Side-chain substitutions in a minibinder against a bacterial TIR domain

A tryptophan in a surface loop, preceded by an arginine and a proline, was the landmark of the site studied on a TIR domain-containing protein from Gammaproteobacteria. A helical minibinder of 93 residues was modelled against this site and altered in steps, each applied to the best design so far, termed the template. All structures and binding outcomes were in silico predictions from a model of the interface, not measurements.

Target sequence: MAKVPVFYSFHFDNDVMRVQQIRNIGSLDGNPPTSPNEWEKLKRTGNKAVENWIDQNMKYKRCIIVLIGSETASRPWVEHEIIKAWNDGKALLGIHIHNLKCPRNGISRKGKNPFDLIKFTDGRALSSVVPCYDPSSINTYQDIASNISNWIDYAIRHKAN

Starting binder sequence: SDEEKNKLIEKFKKDLASLIKEFKKNKDLKYFLDKGLVYEWVFDGIIQDDSFSYEQKEKVISLISKFKKDALKVIKEFKKKNPGADLYKLPDN

A model of the two together, with the target as the first chain:
Amino acid sequence: MAKVPVFYSFHFDNDVMRVQQIRNIGSLDGNPPTSPNEWEKLKRTGNKAVENWIDQNMKYKRCIIVLIGSETASRPWVEHEIIKAWNDGKALLGIHIHNLKCPRNGISRKGKNPFDLIKFTDGRALSSVVPCYDPSSINTYQDIASNISNWIDYAIRHKAN
Amino acid sequence: SDEEKNKLIEKFKKDLASLIKEFKKNKDLKYFLDKGLVYEWVFDGIIQDDSFSYEQKEKVISLISKFKKDALKVIKEFKKKNPGADLYKLPDN
């Protein structure tokens, strides 16, 4: 079965353990684009090489999944990541993950939809064209696992239109 | 080895501090954000790599968390002094 190449955007402090649950869904290829050793070699090459490397590694990701915890919309990079993804022609979707249990902290509060906060020049919110899903509080993992491929497929088809 | 991994993590700590210092000097917001994104990717790779210990992964989480907190502070100060610096609007499509 072919895996869909995706990129996950999330808050490391609050959500890393919740994100690990989603990474285990077998239809997704969310592998990071670099190892630490590759990064060390790249840094010695120069700043332009870093920029080109970012662009090369992002071109194969078809969909950017923003995993929305309680603090995700307040991240200093969330707007940058979303706008870059959209302008690079990537599909986007959001998934609220506050109901996934973290072994340390349990469930969390539902965060803001970051796509509501980002506007086109005509004033429309990005959320008008980017889907954002709020999985069931009762079988949260199973709801995500059974639907995530369809959500990604919809987001990719919708962006292409 | 475990020793090499610990040395690498300590080098990342220094690199992140230097990135903030560099931004304060050159004011290149796009470059700062791009490099921050790469560190997120590298650290996410460490979290997924079973050859790193729990302690090493916890240290990496702590480092990126501290860096992002410090980055938010310097970005807010920069935008206060440069009100036209919000250049991250979507096109008309």

In the starting model, the landmark residue, target Trp77, met the binder's second and third helices. The second helix also lay across target Trp39, Trp53 and Ile54, while the first approached target Lys43 and the C-terminal loop reached target Ile83 and Trp86.

The first step combined p.Leu33Phe, p.Val38Ile and p.Lys68Tyr, and predicted binding was stronger. In the binder's second helix, Phe33 kept the leucine's contacts with target Trp77 and His80, and Ile38 extended to target Val50. In the third helix, Lys68 had rested only on target Trp77, whereas Tyr68 also met target His11, Phe12, Arg75 and Pro76, hydrogen bonding to Arg75 and the Phe12 backbone. A ring with a polar tip seemed suited to bridging these loops, although this step did not separate the three contributions. The variant became the template.

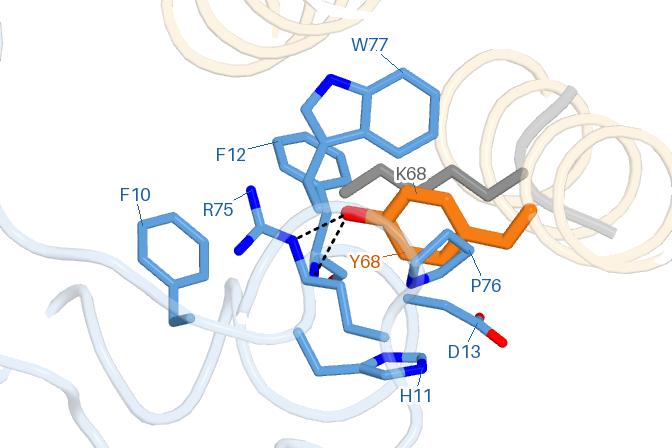
The p.Lys68Tyr substitution, with the old side chain in gray, the new one in orange and target residues including Phe12, Arg75 and Trp77 in blue. In every panel, a dashed line is a polar contact in that particular model; the text follows the consensus of the predictions, so the two can differ.

With p.Ala71Leu, in the third helix, the design ranked far worse. The alanine had sat against target Trp77, but the variant could not be placed reliably, so its contacts were unknown. There may have been little room for more than a methyl group beside this target loop. Alanine was retained.

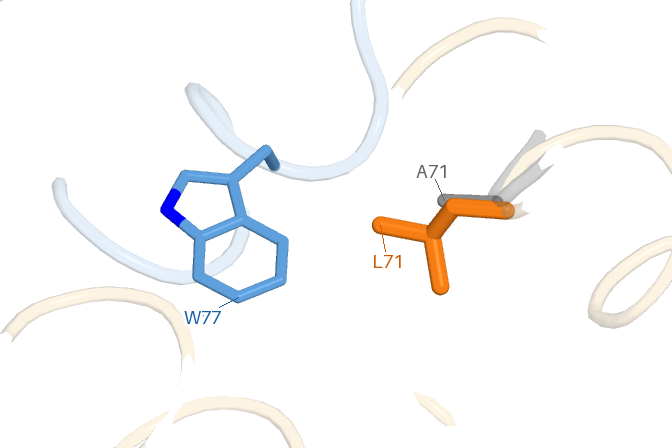
The p.Ala71Leu substitution beside target Trp77.

At the neighbouring position, p.Leu72Trp left predicted binding about the same. Leucine had only grazed target Pro76, and tryptophan made similarly marginal contact with target Ser74 and Pro76. The position appeared to lie at the rim, where a large ring found little surface to cover, and the template was unchanged.

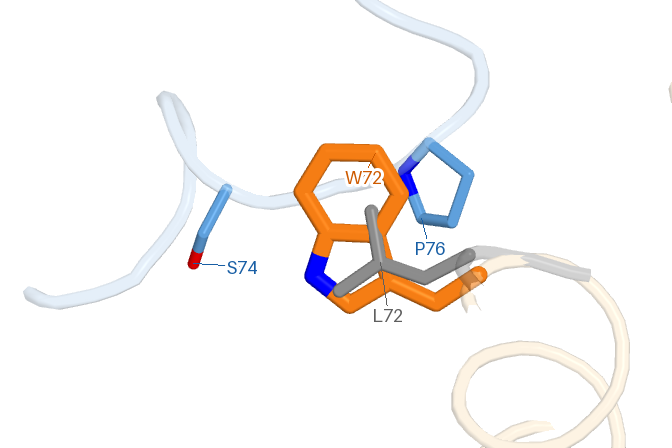
The p.Leu72Trp substitution with target Ser74 and Pro76.

The pair p.Asp15Glu and p.Asp34Asn outperformed the template in silico by a wide margin. In the first helix, Glu15 preserved the salt bridge to target Lys43 and remained near the like charge of target Glu40. In the second, Asn34 stayed against target Ile54 and recovered a hydrogen bond to target His80 that aspartate had made in the starting model. Binder Glu40 also gained a hydrogen bond to target Trp77. A neutral amide is plausibly easier to bury beside isoleucine than a carboxylate, but neither substitution was tested alone. Both were carried forward.

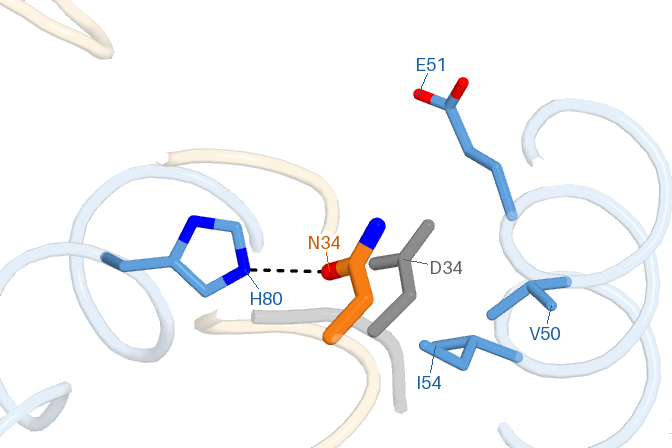
The p.Asp34Asn substitution among target Val50, Glu51, Ile54 and His80.

In the binder's second helix, p.Glu40Val was predicted to weaken binding. The glutamate had formed a salt bridge with target Arg75 and both touched and hydrogen bonded to target Trp77. Valine, which has no polar group in its side chain, lay against target Phe12 instead. That nonpolar contact apparently did not repay the loss, and glutamate was kept.

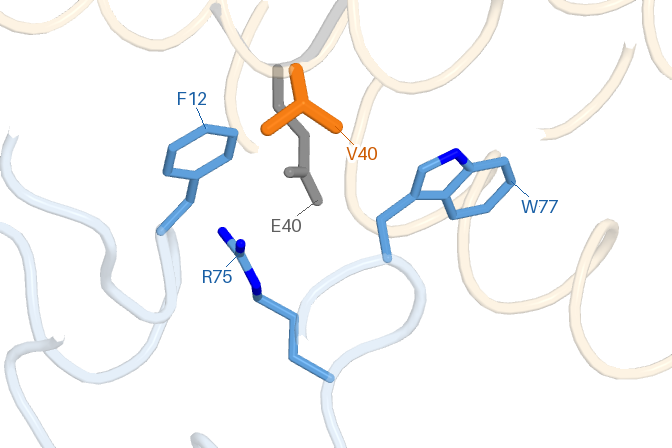
The p.Glu40Val substitution with target Phe12, Arg75 and Trp77, the old binder laid onto the new pose.

When p.Glu15Gln, p.Tyr88Ser and p.Lys89Trp were introduced together, the design ranked far worse and was dropped. In the template, Glu15 paired with target Lys43, while in the binder's loop Tyr88 covered target His80, Ile83 and Lys84 and the Lys89 backbone bonded to target Asn87. No dependable model of the new complex emerged. Losing the charge or reshaping the loop could each have contributed.

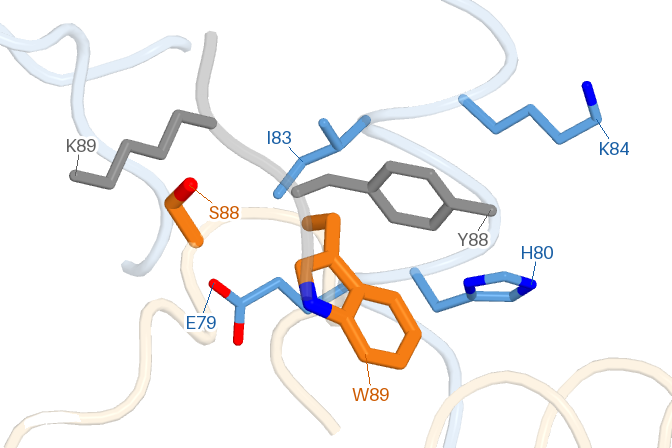
The p.Tyr88Ser and p.Lys89Trp substitutions laid onto the earlier design's pose, near target His80, Ile83 and Lys84.

Combining p.Tyr31Ser with p.Tyr68Leu gave weaker predicted binding. In the second helix, Ser31 traded the tyrosine's packing against target Asn47 and Val50 for a hydrogen bond to Asn47. Leu68 reached only target Pro76, giving up target His11, Asp13, Arg75 and Trp77 and the bond to the Phe12 backbone. Both smaller residues covered less of the target, which probably explained the decline, and both tyrosines stayed.

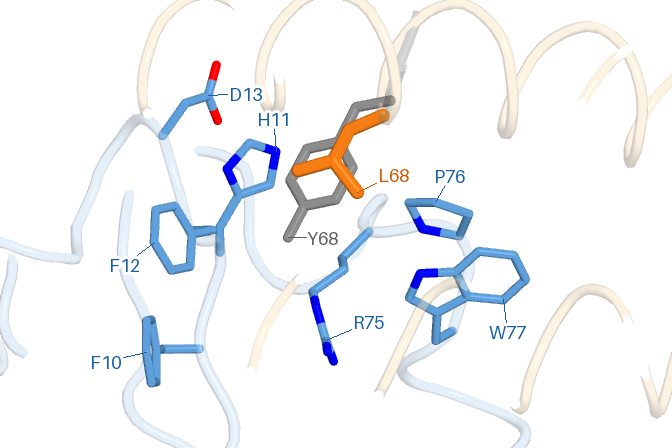
The p.Tyr68Leu substitution with target His11, Phe12, Pro76 and Trp77.

The substitution p.Gln48Glu, late in the second helix, underperformed in silico. Glutamine had lain against target Arg23 and Pro33. Glutamate kept the proline contact and hydrogen bonded to target Gln20, but formed no salt bridge with the arginine. It may therefore have brought the cost of a partly buried charge without a compensating partner. It was not adopted.

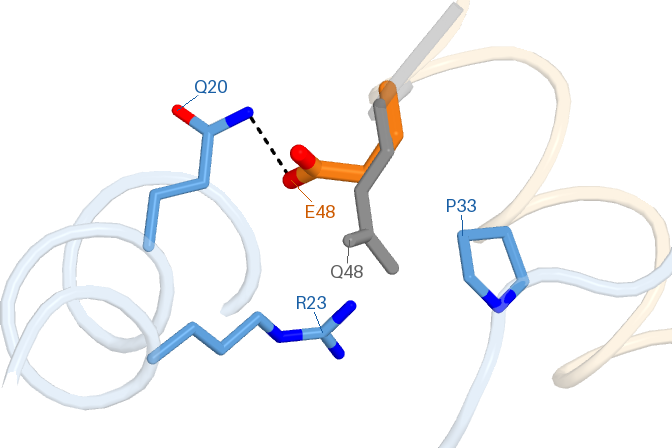
The p.Gln48Glu substitution with target Gln20, Arg23 and Pro33.

A variant carrying p.Leu72Ala and p.Tyr88Trp ranked worse and was set aside. Ala72 retained only a trace of the leucine's contact with target Pro76. Trp88 stayed on target His80 and Ile83 but left Lys84, and it hydrogen bonded to His80 while binder Asn34 ceased to do so. The new bond may merely have replaced an existing one, although the shorter side chain at position 72 could also have mattered.

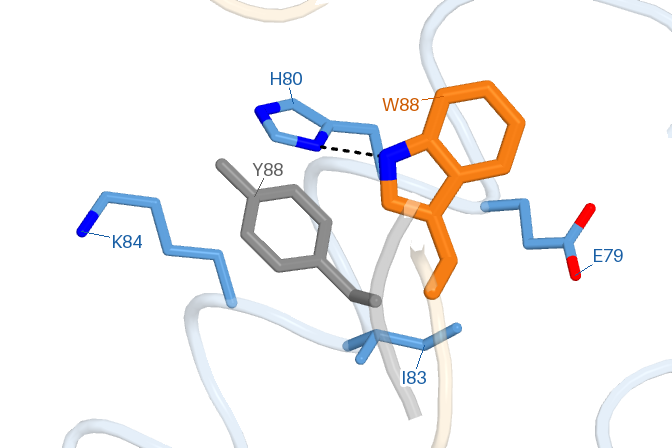
The p.Tyr88Trp substitution with target Glu79, His80, Ile83 and Lys84.

Together, p.Ile47Asn and p.Tyr68Phe were predicted to weaken binding. Ile47, in the second helix, had covered a nonpolar patch of target Phe12, Val16 and Met17, which the polar asparagine hardly reached. Phe68 kept target Arg75 and Trp77 but, lacking the hydroxyl, lost the bond to the target Phe12 backbone, along with the tyrosine's other contacts. Either loss could have accounted for the result, and the template stood.

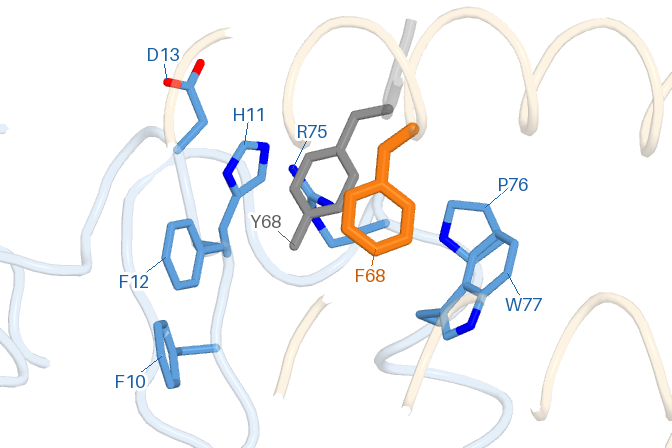
The p.Tyr68Phe substitution with target Phe12, Arg75, Pro76 and Trp77.

With p.Phe33Leu, p.Trp41Met and p.Tyr88Val, predicted binding was much weaker. Leu33 still met target Trp77 and His80, whereas Val88 held only target Ile83. In the second helix, Trp41 had spanned target Phe7, Trp53, Ile54, Asn57 and Met58, of which methionine touched just Trp53. A thin, flexible chain probably filled this pocket less well than an indole, though its share of the loss was not isolated. None of the three was kept.

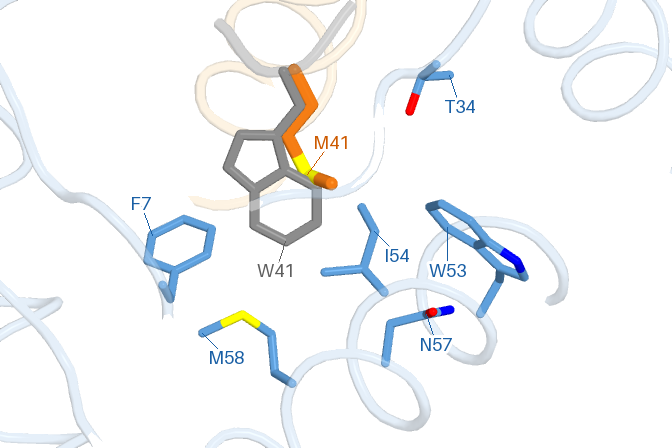
The p.Trp41Met substitution among target Phe7, Trp53, Ile54, Asn57 and Met58.

The next step joined p.Tyr31Gln, p.Trp41Leu and p.Leu72Gln, and it underperformed the template in silico. Gln31 hydrogen bonded to target Asn47 but left Val50, and Gln72 added a bond to the backbone of target Ser74. Leu41 retained only target Phe7 and Trp53 from the tryptophan's pocket. The added polar contacts seemed not to offset the reduced packing and the hydrogen bonds lost by binder Asn34 and Glu40, and the variant was discarded.

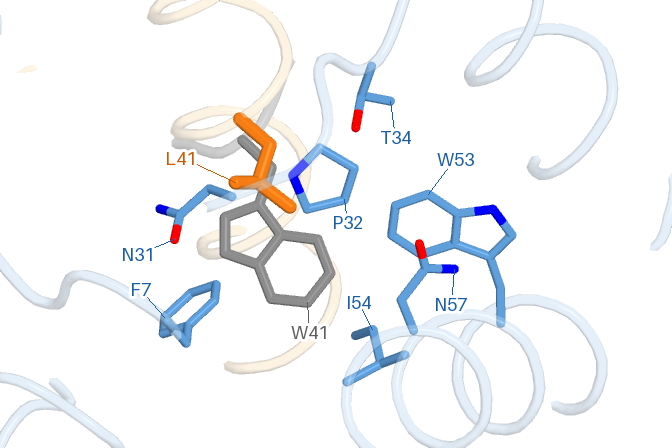
The p.Trp41Leu substitution among target Phe7, Trp53, Ile54 and Asn57.

Pairing p.Ile61Trp with p.Tyr88Thr produced a design that ranked far worse. Ile61, in the third helix, had fitted against target Asp13, Val16 and Arg104, and Tyr88 against the target helix bearing His80. The variant's placement was too uncertain for contacts to be read. Crowding by tryptophan and removal of the tyrosine ring were both possible causes, which this step could not distinguish. The template was retained.

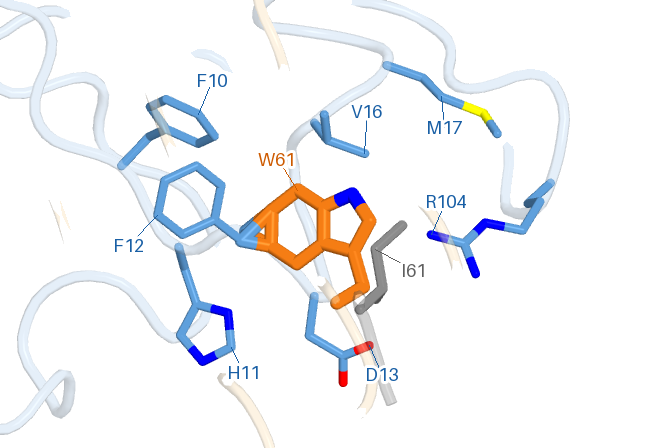
The p.Ile61Trp substitution near target Asp13, Val16, Met17 and Arg104.

The reversion p.Ile38Val made no appreciable difference to predicted binding. Valine gave up target Val50 but remained against target Trp39, Trp53 and Ile54. Either branched side chain thus appeared adequate, suggesting that the extra carbon had contributed little in the first step. Isoleucine stayed in the template.

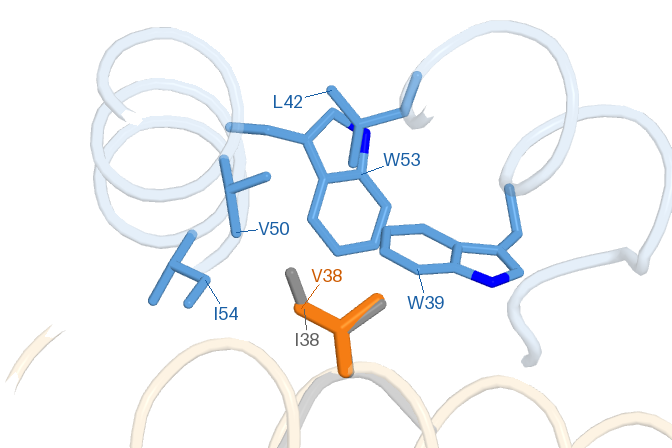
The p.Ile38Val substitution with target Trp39, Val50, Trp53 and Ile54.

On its own, p.Tyr88Thr was predicted to strengthen binding, and it entered the template. Threonine kept target His80 but relinquished Ile83 and Lys84, and the binder's Lys89 backbone lost its bond to target Asn87. Although binder Glu15 gained packing against target Lys43, the contacts did not readily explain the improvement. The result did implicate Trp61 in the earlier decline of the pair that included this threonine.

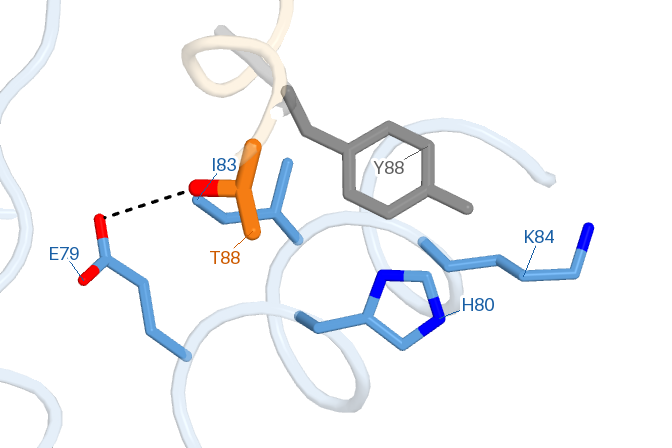
The p.Tyr88Thr substitution with target Glu79, His80, Ile83 and Lys84.

After p.Gln48Asp and p.Ile61Ser, predicted binding was far weaker. Asp48 added a salt bridge to the glutamine's contact with target Arg23. Ser61 hydrogen bonded to the backbone of target Phe12 and Asp13, but abandoned the isoleucine's packing against target Val16, Met17 and Arg104. Lost nonpolar contact may have outweighed the new bonds, although an acid at position 48 had already been unfavorable alone. Neither substitution was carried forward.

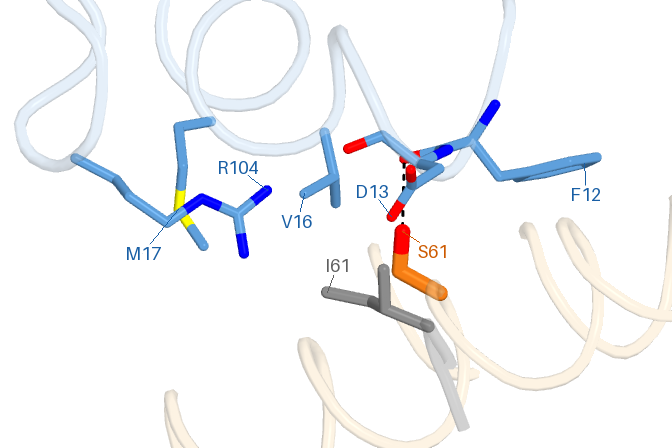
The p.Ile61Ser substitution with target Phe12, Asp13, Val16, Met17 and Arg104.

The set p.Glu15Asp, p.Glu40Tyr and p.Ala71Ile underperformed heavily in silico and was not retained. Asp15 still paired with target Lys43 but lay near the like charge of target Glu40. Binder Tyr40 exchanged the glutamate's links to target Arg75 and Trp77 for packing against target Phe7, Phe10 and Phe12 and bonds to the backbone of target Tyr8 and Phe10. Ile71 touched target Trp77 as well as Pro76. The outcome was consistent with the earlier single substitutions at binder positions 40 and 71, but could not be assigned to either.

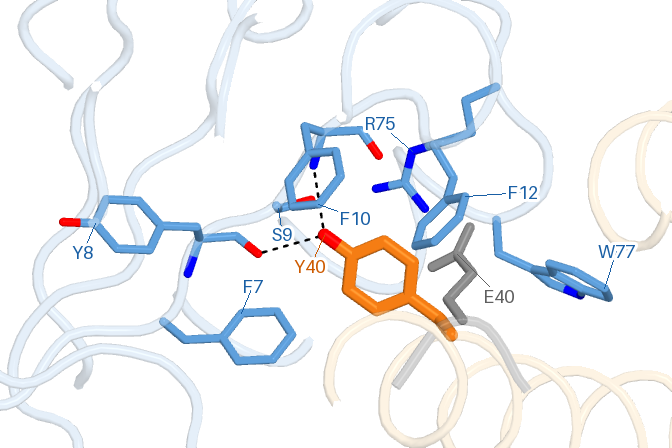
The p.Glu40Tyr substitution among target Phe7, Tyr8, Phe10, Phe12, Arg75 and Trp77.

A design bearing p.Gln48Tyr, p.Ala71Val and p.Lys89Gln ranked far worse, leaving the template in place. Beforehand, Gln48 had rested on target Arg23 and Ala71 on target Pro76, while Lys89 only brushed target Ile83 and Asn87. The variant yielded no trustworthy bound arrangement. Every enlargement of Ala71 had now accompanied a large decline, which made crowding a reasonable inference without excluding the other two substitutions.

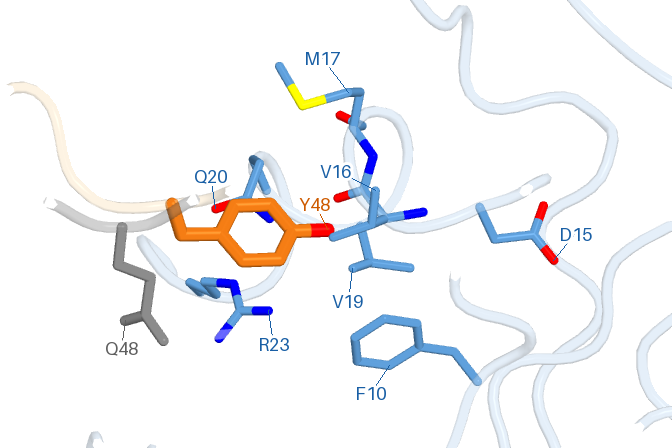
The p.Gln48Tyr substitution laid onto the earlier design's pose, near target Val16, Gln20 and Arg23.

The best design overall carried p.Asp15Glu, p.Leu33Phe, p.Asp34Asn, p.Val38Ile, p.Lys68Tyr and p.Tyr88Thr. It ranked far better than the starting binder, and its interface was predicted with confidence.

Final binder sequence: SDEEKNKLIEKFKKELASLIKEFKKNKDLKYFFNKGLIYEWVFDGIIQDDSFSYEQKEKVISLISKFYKDALKVIKEFKKKNPGADLTKLPDN

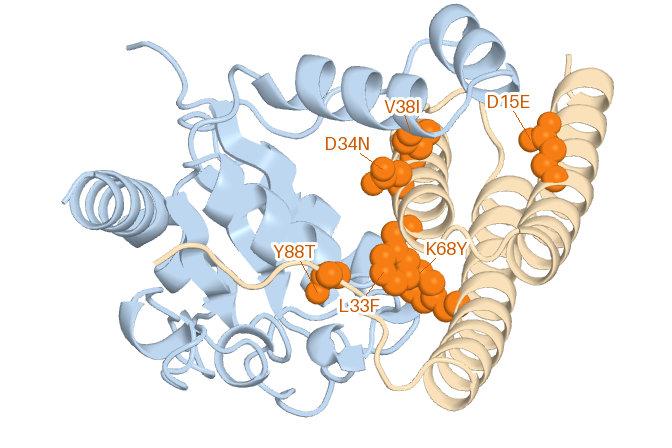
The whole final complex, with the target in pale blue, the binder in pale orange and side chains differing from the start as orange spheres.

The predictions favored a second helix that presented nonpolar side chains to the region of target Trp53 and Ile54, with tryptophan at binder position 41 and isoleucine or valine at 38. Around target Arg75, Pro76 and Trp77, they favored glutamate at binder position 40, alanine at 71 and a tyrosine at 68 that also reached the target Phe12 backbone. Isoleucines at binder positions 47 and 61 covered the patch around target Val16. The evidence for positions 41, 47, 61 and 68 came from combined substitutions, as did the joint preference for Glu15 and Asn34, facing target Lys43 and His80 respectively.

Single substitutions favored glutamine over glutamate at binder position 48 and threonine over tyrosine at 88, while position 72 tolerated added bulk without benefit. The predictions argued against enlarging binder Ala71, removing the charge of binder Glu40, shrinking the aromatic residues at 41 and 68, or placing a very large or a small polar side chain at 61. They generally preferred retaining well-fitted nonpolar contact to exchanging it for new hydrogen bonds.